# Mutating a nanobody against hydroxyacylglutathione hydrolase

The target was a bacterial hydroxyacylglutathione hydrolase: MAHDLQLVPIPAFTDNYVWIVHDGRSALAVDPGDAQPVRRWLAERNVTLKAILITHHHADHTGGAVELAKETGATIFGPANEPLPRCDMPLHGDEVIDSPGDLPIAFTVIAVPGHTRGHIAYYGNGWLFCGDTLFSAGCGRLFEGTAEQLFASLERLKALPDDTAVCSAHEYTLKNLAFAECVEPDNDAIRDYRAWCESRRAANKPTLPSTIGREKAVNPFFRVERKTIGERLSEHFGTIATTPLERFRLLRAWRDRF

The starting binder was this nanobody, numbered sequentially along its chain: QVQLQESGGGLVQAGDSLRLSCAASGRTISEYVMGWFRQAPGKEREFVAASGKYTIYADSVKGRFTISRNNAKNTVYLQMNSLKPEDTAVYYCVARELNDAGSGYPPYPELYWGQGTQVTVSS

Co-folded model of the target and the binder:
């Protein structure tokens, strides 16, 4: 029987999380943009870093990876189609990774282009490490991909089981909920979730992980097929958007200006 | 720099096995993550298997295909068992250099591809 796996968010920079999966002896780290907080966490708990999982190339997700790998011997997994500073095992988006870091977990790799060209996500043990593609109550900006790509990527993630933990890389929940309330002012789930998130942040605690089920209730980018969102978009833009993709495109444009 | 030549493709019946070979020249395969991709007619090229610090497989072939190396022969193999009609494709050997870049971000990575070998599985 495998030892219990634990999931820990380590704050880095202003609002990043480095996600740690560990069994008390070995660990993997997701998107370690800063080596220092990860190194400190590992030393305090006498845990050995064995693997690093990278979702995309942005510096706040990659900046500590080489340093940590050199110090620990950890294997760097990452997207094959991203300009990473180092990648030992390149991934394309349909692989299964067995026992990374000698942890008893298998990850399905999911291609999720949009935010960046080669962005990937890791799904295993009911946990989704989605980087900057999906946030609680929001989604990533389009830097390298198209709205069509990001929408399709989000629909792939939305299809995961409702109890899937959404381990996004940034603590953006309250900012995203302000927009979500603007889009759906009559959605009680958004109001209730915002109150809970405010309580969490006042206590200096994460709002993450979220779940796919929660995101279906509060995330406007998962809710583009709702009639009320279509009506709100028409009011805001003075135009009619009838397809989910058109609504997604307008919603992303609105959030960018919000 | 590295040159790759695939062999071992052909026409087989469903349930049969085939072994593909990829002979490398110019550089040693120990310097690379070696892998296999395939492309069926009308479909995008898809990942099959890779051999590096870990061995990884696409979900569709796991348990049926095995990637292996023979460093003395500078050759990578793909043993394909229990073949299905949906395995019909051109199979490509691929090499990627082990990247240990310092500071800064390199350009998007380049792969070295073989010319491909056709595998056809009839029902």
């Amino acid at each position: 029987m495998a030892h219990d796996l634990q999931l820990v968010p380590i704050p880095a920079f202003t609002d990043n999380y480095v996600w740690i999966v560990h069994d008390g002896r070995s660990a993997l780290a997701v998107d370690p943009g800063d080596a220092q907080p990860v190194r400190r966490w590992l030393a305090e708990r006498n845990v050995t870093l064995k693997a690093i999982l990278i979702t995309h190339h942005h510096a706040d997700h990659t900046g500590g990876a080489v340093e940590l790998a050199k110090e620990t011997g950890a294997t760097i997994f990452g997207p094959a189609n991203e300009p990473l500073p180092r990648c030992d095992m390149p991934l394309h988006g349909d692989e299964v990774i067995d026992s990374p870091g000698d942890l008893p977990i298998a990850f399905t790799v999911i291609a999720v282009p949009g935010h960046t060209r080669g962005h990937i996500a890791y799904y295993g043990n009911g946990w989704l490490f989605c980087g900057d593609t999906l946030f609680s109550a929001g989604c990533g900006r389009l830097f390298e991909g198209t709205a069509e790509q990001l929408f399709a990527s989000l629909e792939r993630l939305k299809a995961l089981p409702d109890d899937t933990a959404v381990c996004s890389a940034h603590e953006y929940t309250l900012k995203n909920l302000a927009f979500a309330e603007c889009v759906e002012p009559d959605n009680d789930a958004i109001r209730d979730y915002r109150a809970w998130c405010e309580s969490r942040r006042a206590a200096n605690k994460p709002t993450l992980p979220s779940t796919i089920g929660r995101e279906k209730a509060v995330n406007p980018f998962f809710r583009v097929e709702r009639k009320t969102i279509g009506e709100r978009l028409s009011e805001h833009f003075g135009t009619i958007a009838t397809t989910p993709l058109e609504r997604f495109r307008l919603l992303r444009a609105w959030r960018d200006r919000f | 720099q590295v040159q790759l030549q695939e062999s071992g493709g052909g026409l087989v019946q469903a349930g049969d096995s085939l072994r593909l070979s990829c002979a490398a020249s110019g550089r040693t395969i120990s310097e690379y993550v070696m892998g296999w991709f395939r492309q069926a007619p009308g479909k995008e090229r898809e990942f099959v298997a890779a051999s590096g610090k870990y061995t990884i497989y696409a979900d569709s072939v796991k348990g049926r295909f095995t990637i292996s190396r023979n460093n003395a022969k500078n050759t990578v193999y793909l043993q394909m068992n229990s073949l299905k009609p949906e395995d019909t494709a051109v199979y490509y050997c691929v090499a990627r250099e082990l990247n240990d870049a310092g500071s800064g971000y390199p350009p998007y990575p380049e792969l070295y591809w073989g010319q491909g070998t056709q595998v056809t599985v009839s029902s």

All structures and binding outcomes here are computational predictions, and none came from an assay.

Trial 1. Pro109Ala, in the binder's CDR3 loop, underperformed the starting design in silico. The proline had only grazed target Ala80 and Glu82, yet the alanine variant could not be placed reliably on the target. Such light contacts hardly explain the loss, so the ring may have mattered more for restraining the loop. The starting design remained the baseline.

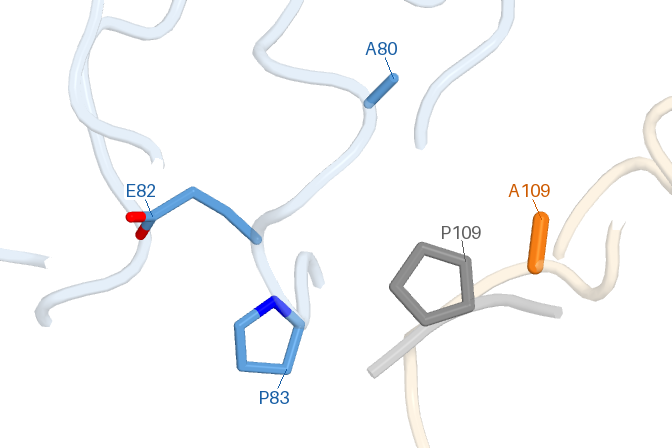
Pro109Ala beside target Ala80, Glu82 and Pro83, with the old side chain gray, the new one orange and the target residues blue. These views use one predicted model apiece and draw its polar contacts as dashes; some don't hold up in repeat predictions, and the text doesn't count them.

Trial 2. For Tyr54Phe, in CDR2, the predicted effect was negative. The tyrosine had rested against target Thr75, Phe77, Met89 and Pro100 and hydrogen-bonded to the backbone of Gly101. Phenylalanine kept the ring but lacked the hydroxyl, and no dependable binding mode emerged, suggesting that the hydrogen bond helped anchor the loop.

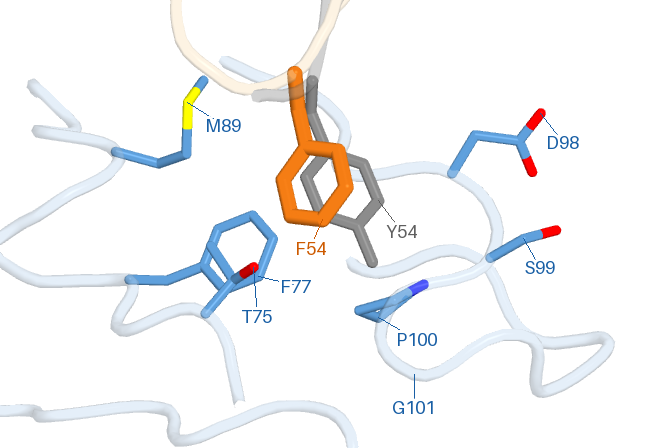
Tyr54Phe among target Thr75, Phe77, Met89, Pro100 and Gly101.

Trial 3. Tyr54Thr underperformed the baseline in silico, leaving the binder's position uncertain. Threonine has a hydroxyl too, but on a short, branched side chain. It probably could not cover target Phe77 and Met89 while also reaching the Gly101 backbone.

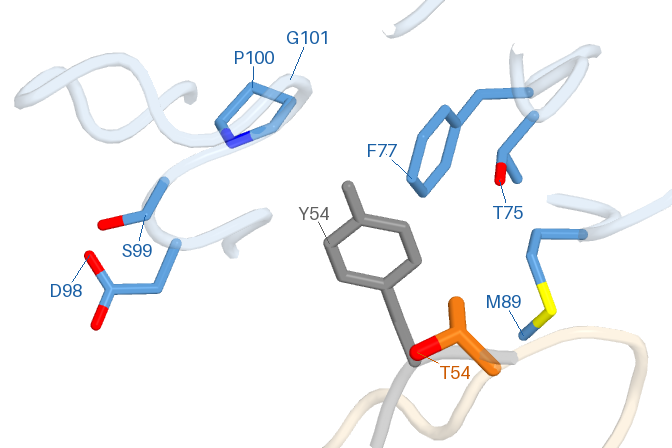
Tyr54Thr with target Thr75, Phe77, Met89, Pro100 and Gly101.

Trial 4. Back in CDR3, Pro109Thr had a negative predicted effect. Threonine offered a polar group near target Ala80 and Glu82, but the variant yielded no trustworthy complex. Like alanine, it lacks the ring that restricts proline's backbone, which again pointed to a role in loop shape.

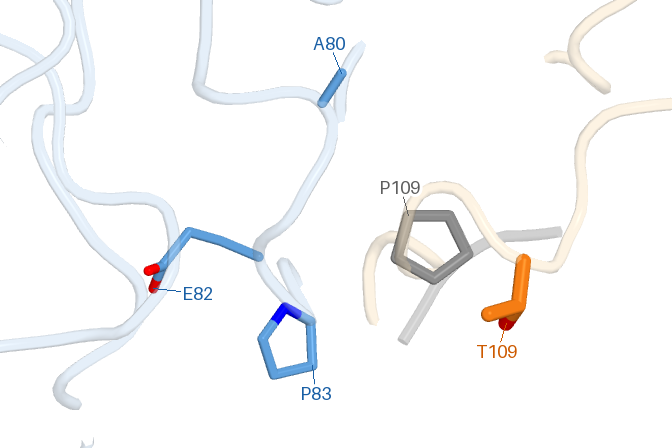
Pro109Thr, laid onto the earlier design's pose, near target Ala80, Glu82 and Pro83.

Trial 5. Tyr54Leu in CDR2 and Asn99Tyr in CDR3 together underperformed in silico. The first removed the aromatic ring and its hydroxyl's bond to target Gly101. The second added bulk where asparagine had brushed the target loop from Leu84 to Cys87. With the resulting complex poorly defined, their contributions could not be separated.

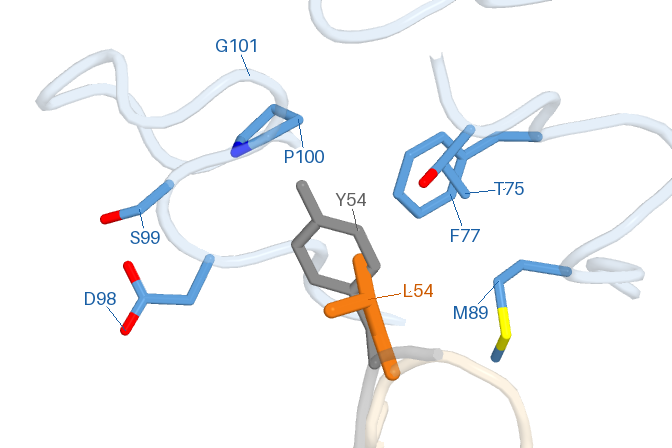
Tyr54Leu from the double mutant, with target Thr75, Phe77, Met89 and Gly101.

Trial 6. Tyr54Leu alone also had a negative predicted effect and gave no settled arrangement, so it was harmful even without Asn99Tyr. Leucine is a reasonable partner for nonpolar residues such as target Phe77 and Met89, but hydrophobicity apparently could not replace a flat ring with a polar tip.

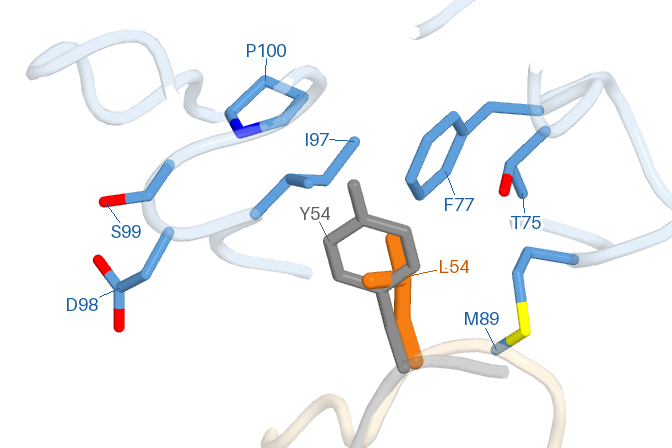
Tyr54Leu, overlaid on the earlier design's pose, beside target Thr75, Phe77, Met89 and Pro100.

Trial 7. The CDR2 pair Gly52Ser and Tyr54Ile underperformed the baseline in silico. Binder Gly52 had made glancing contact with target Met89, and serine may have crowded that spot or restricted the backbone. Isoleucine could not supply tyrosine's hydrogen bond. The variant had no convincing placement, and either mutation could have been responsible.

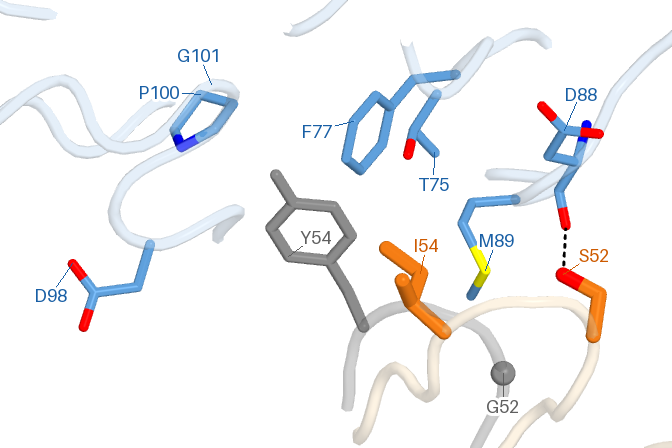
Gly52Ser and Tyr54Ile with target Phe77, Asp88, Met89, Pro100 and Gly101.

Trial 8. The predicted effect of Tyr54Arg was negative, and the starting design stayed the baseline. Arginine is long and can donate hydrogen bonds, but no reliable interface formed. Its flexible, charged side chain was probably a poor match for the nonpolar surface of target Phe77, Met89 and Pro100.

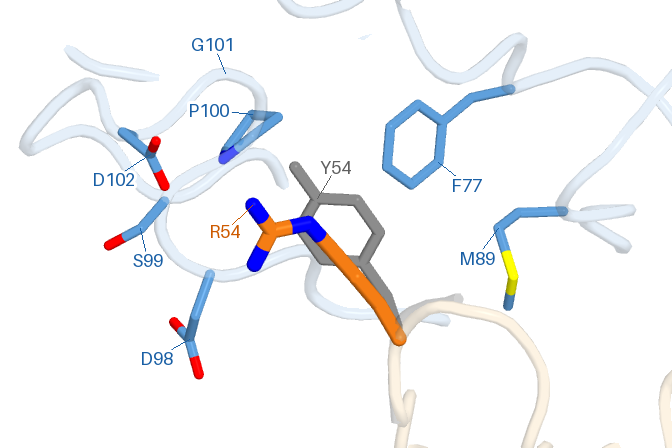
Tyr54Arg, placed on the earlier design's pose, near target Phe77, Met89, Asp98, Pro100 and Asp102.

Trial 9. Tyr108Pro, in CDR3, outperformed the baseline by a wide margin in silico and was carried forward. Tyrosine had lain against target Asn81, Glu82, Pro83 and Arg117, whereas proline kept only Asn81 and Glu82. Elsewhere, binder Asp100 came to rest against target Arg86. Since the position itself lost contacts, the gain may have come from proline helping this version of the loop adopt a more suitable shape.

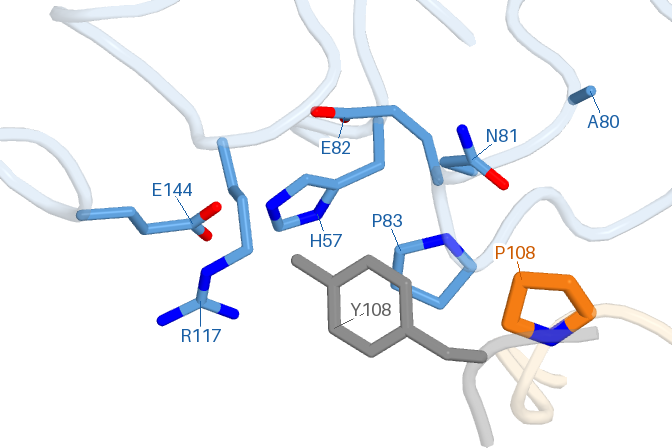
Tyr108Pro beside target Asn81, Glu82, Pro83 and Arg117.

Trial 10. Combining Tyr105Trp and Pro106Phe in CDR3 had a strongly negative predicted effect against the new baseline. Binder Tyr105 had nestled against target Ala59, Thr62, Leu84 and Pro85, hydrogen-bonding to Thr62, while binder Pro106 had skimmed target Pro83 through Pro85. The variant could not be positioned with confidence. Added bulk, the missing hydroxyl or a looser backbone might each have contributed.

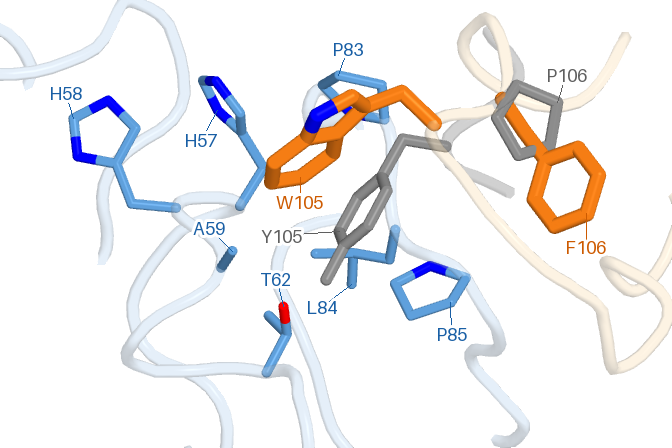
Tyr105Trp and Pro106Phe with target Ala59, Thr62, Pro83, Leu84 and Pro85.

Trial 11. Gly104Phe with Pro108Tyr, both in CDR3, heavily underperformed in silico and left the binding mode unresolved. Phenylalanine added a large ring where glycine had lightly touched target Leu84 and Pro85, and tyrosine replaced the proline lying against target Asn81 and Glu82. Undoing trial 9 could have explained the drop by itself, so the effect of Gly104Phe remained unknown.

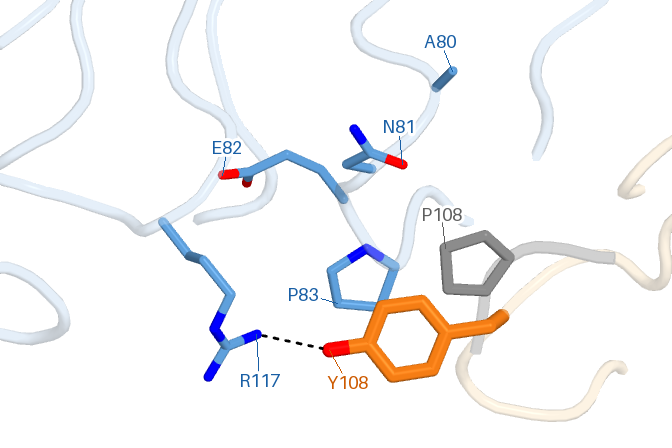
Pro108Tyr from the double mutant, near target Asn81, Glu82, Pro83 and Arg117.

Trial 12. Pro107Arg, in CDR3, had a large negative predicted effect, and the baseline was kept. The proline had made only faint contact with target Pro83, and the arginine variant gave no credible complex. The contacts did not explain so large a loss, though the loop as it then stood may have depended on proline's stiffness.

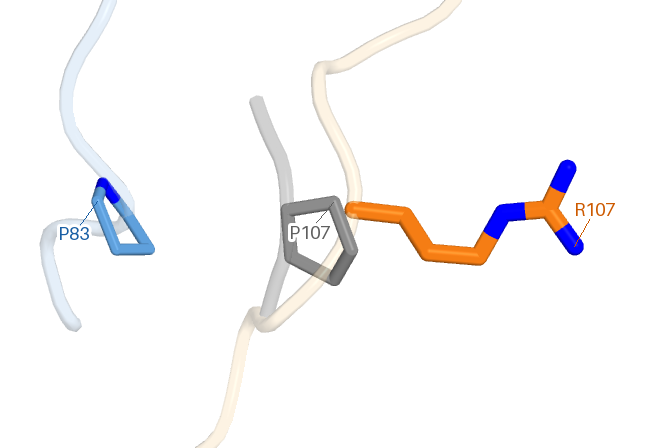
Pro107Arg next to target Pro83.

Trial 13. Arg96Tyr, at the start of CDR3, far outperformed the baseline in silico and was retained alongside Tyr108Pro. Arginine had contacted target Ala80 and Pro90 and hydrogen-bonded to the Ala80 backbone. Tyrosine instead sat against Pro90 and His92 and hydrogen-bonded to His92, so a ring with a polar tip plausibly suited these cyclic side chains better. Binder Tyr105 also gained target His57 and Pro83 while leaving Leu84, and binder Pro108 reached target Pro83. Binder Val33 and Asp100 lost their respective contacts with target Pro90 and Arg86.

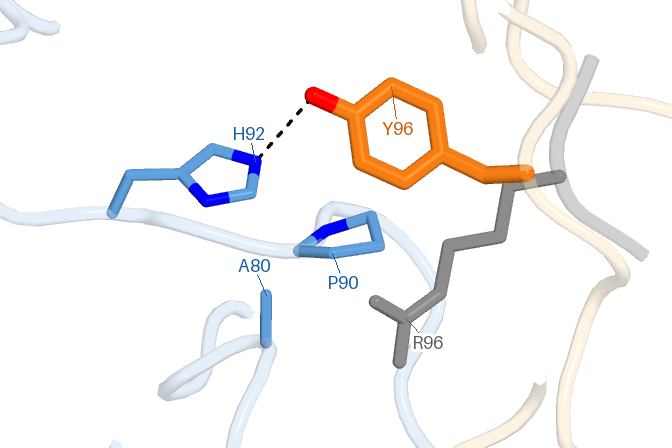
Arg96Tyr with target Ala80, Pro90 and His92.

Trial 14. For Gly102Ser with Pro107Arg, both in CDR3, the predicted effect was positive, and both joined the baseline. Glycine had formed a backbone-to-backbone hydrogen bond with target Pro85, whereas serine made no lasting contact. Arg107 replaced proline's faint touch on target Pro83 with a hydrogen bond from its own backbone to that of target Leu84. Binder Asn99 now bonded to the target Pro85 backbone, and binder Ala101 and Pro106 settled against target Val66 and Pro83, respectively. Binder Tyr105 let go of target His57, Ala59 and Thr62. This looked like a rearranged loop more than a benefit of charge. Since Pro107Arg had been harmful in trial 12, Ser102, Tyr96 or both may have changed what the position tolerated, but neither new mutation could be credited alone.

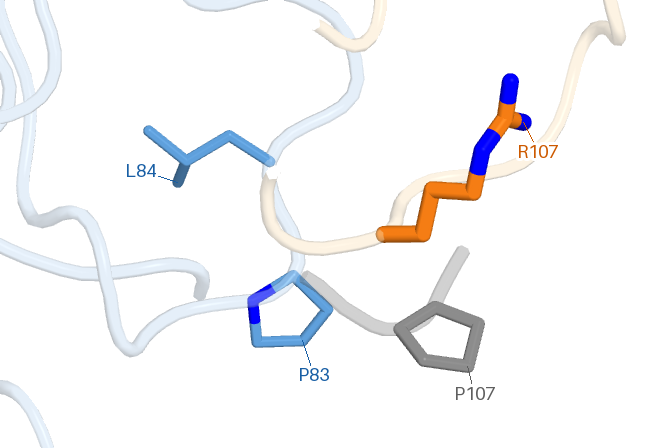
Pro107Arg from the double mutant, beside target Pro83 and Leu84.

Trial 15. Pro108Tyr had a roughly neutral predicted effect and was not adopted. Proline had been resting on target Pro83, and tyrosine added Asn81 and Glu82 with no clear benefit. Proline's earlier advantage had disappeared, suggesting that the intervening mutations had made CDR3 less dependent on it.

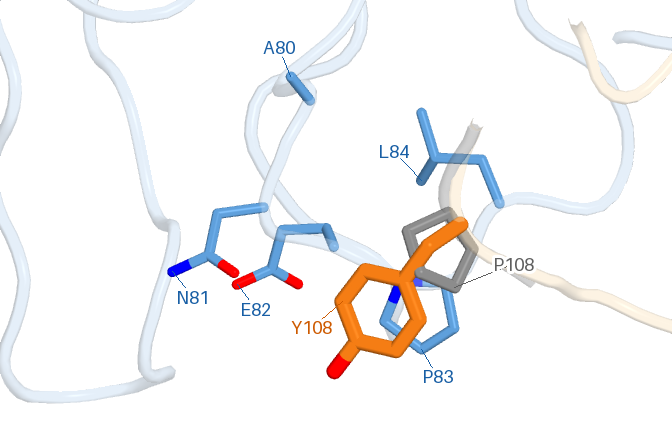
Pro108Tyr with target Ala80, Asn81, Glu82, Pro83 and Leu84.

The best design came from trial 14 and carried Arg96Tyr, Gly102Ser, Pro107Arg and Tyr108Pro. It far outperformed the starting nanobody in silico, and its interface was predicted with confidence.

Its sequence was: QVQLQESGGGLVQAGDSLRLSCAASGRTISEYVMGWFRQAPGKEREFVAASGKYTIYADSVKGRFTISRNNAKNTVYLQMNSLKPEDTAVYYCVAYELNDASSGYPRPPELYWGQGTQVTVSS

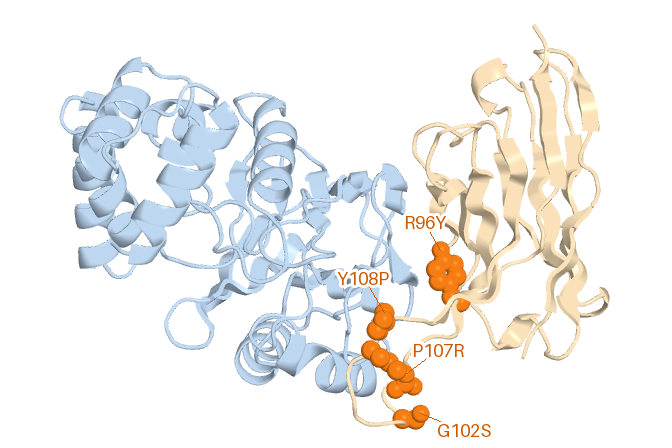
The whole final complex, with the target pale blue, the binder pale orange and the side chains that differ from the start shown as orange spheres.

For this target, the predictions favored two binder tyrosines that each combined ring packing with a hydrogen bond. Tyr54 covered target Thr75, Phe77, Met89 and Pro100 and bonded to Gly101, while Tyr96 engaged target Pro90 and His92. Several unmutated binder residues supported them: aromatic Phe37 and Phe47 met target His92, nonpolar Ile56 lay against target Met89 and Glu95, and positively charged Lys62 formed a salt bridge with target Asp98. Binder Tyr57 and Asp59 paired backbones with target Val96 and Asp94.

Along target Pro83 to Cys87, the predictions favored a closely fitting CDR3, with hydrogen bonds from binder Asn99 and the Arg107 backbone and compact packing from Ala101 and Pro106. They argued against replacing binder Tyr54, even with phenylalanine, or trading Pro109 for alanine or threonine. Larger aromatics at binder positions 99 and 104 to 106 appeared only in underperforming pairs, so the case against each was weaker. Preferences at positions 107 and 108 seemed to depend on the rest of the loop, making them worth rechecking whenever CDR3 changes.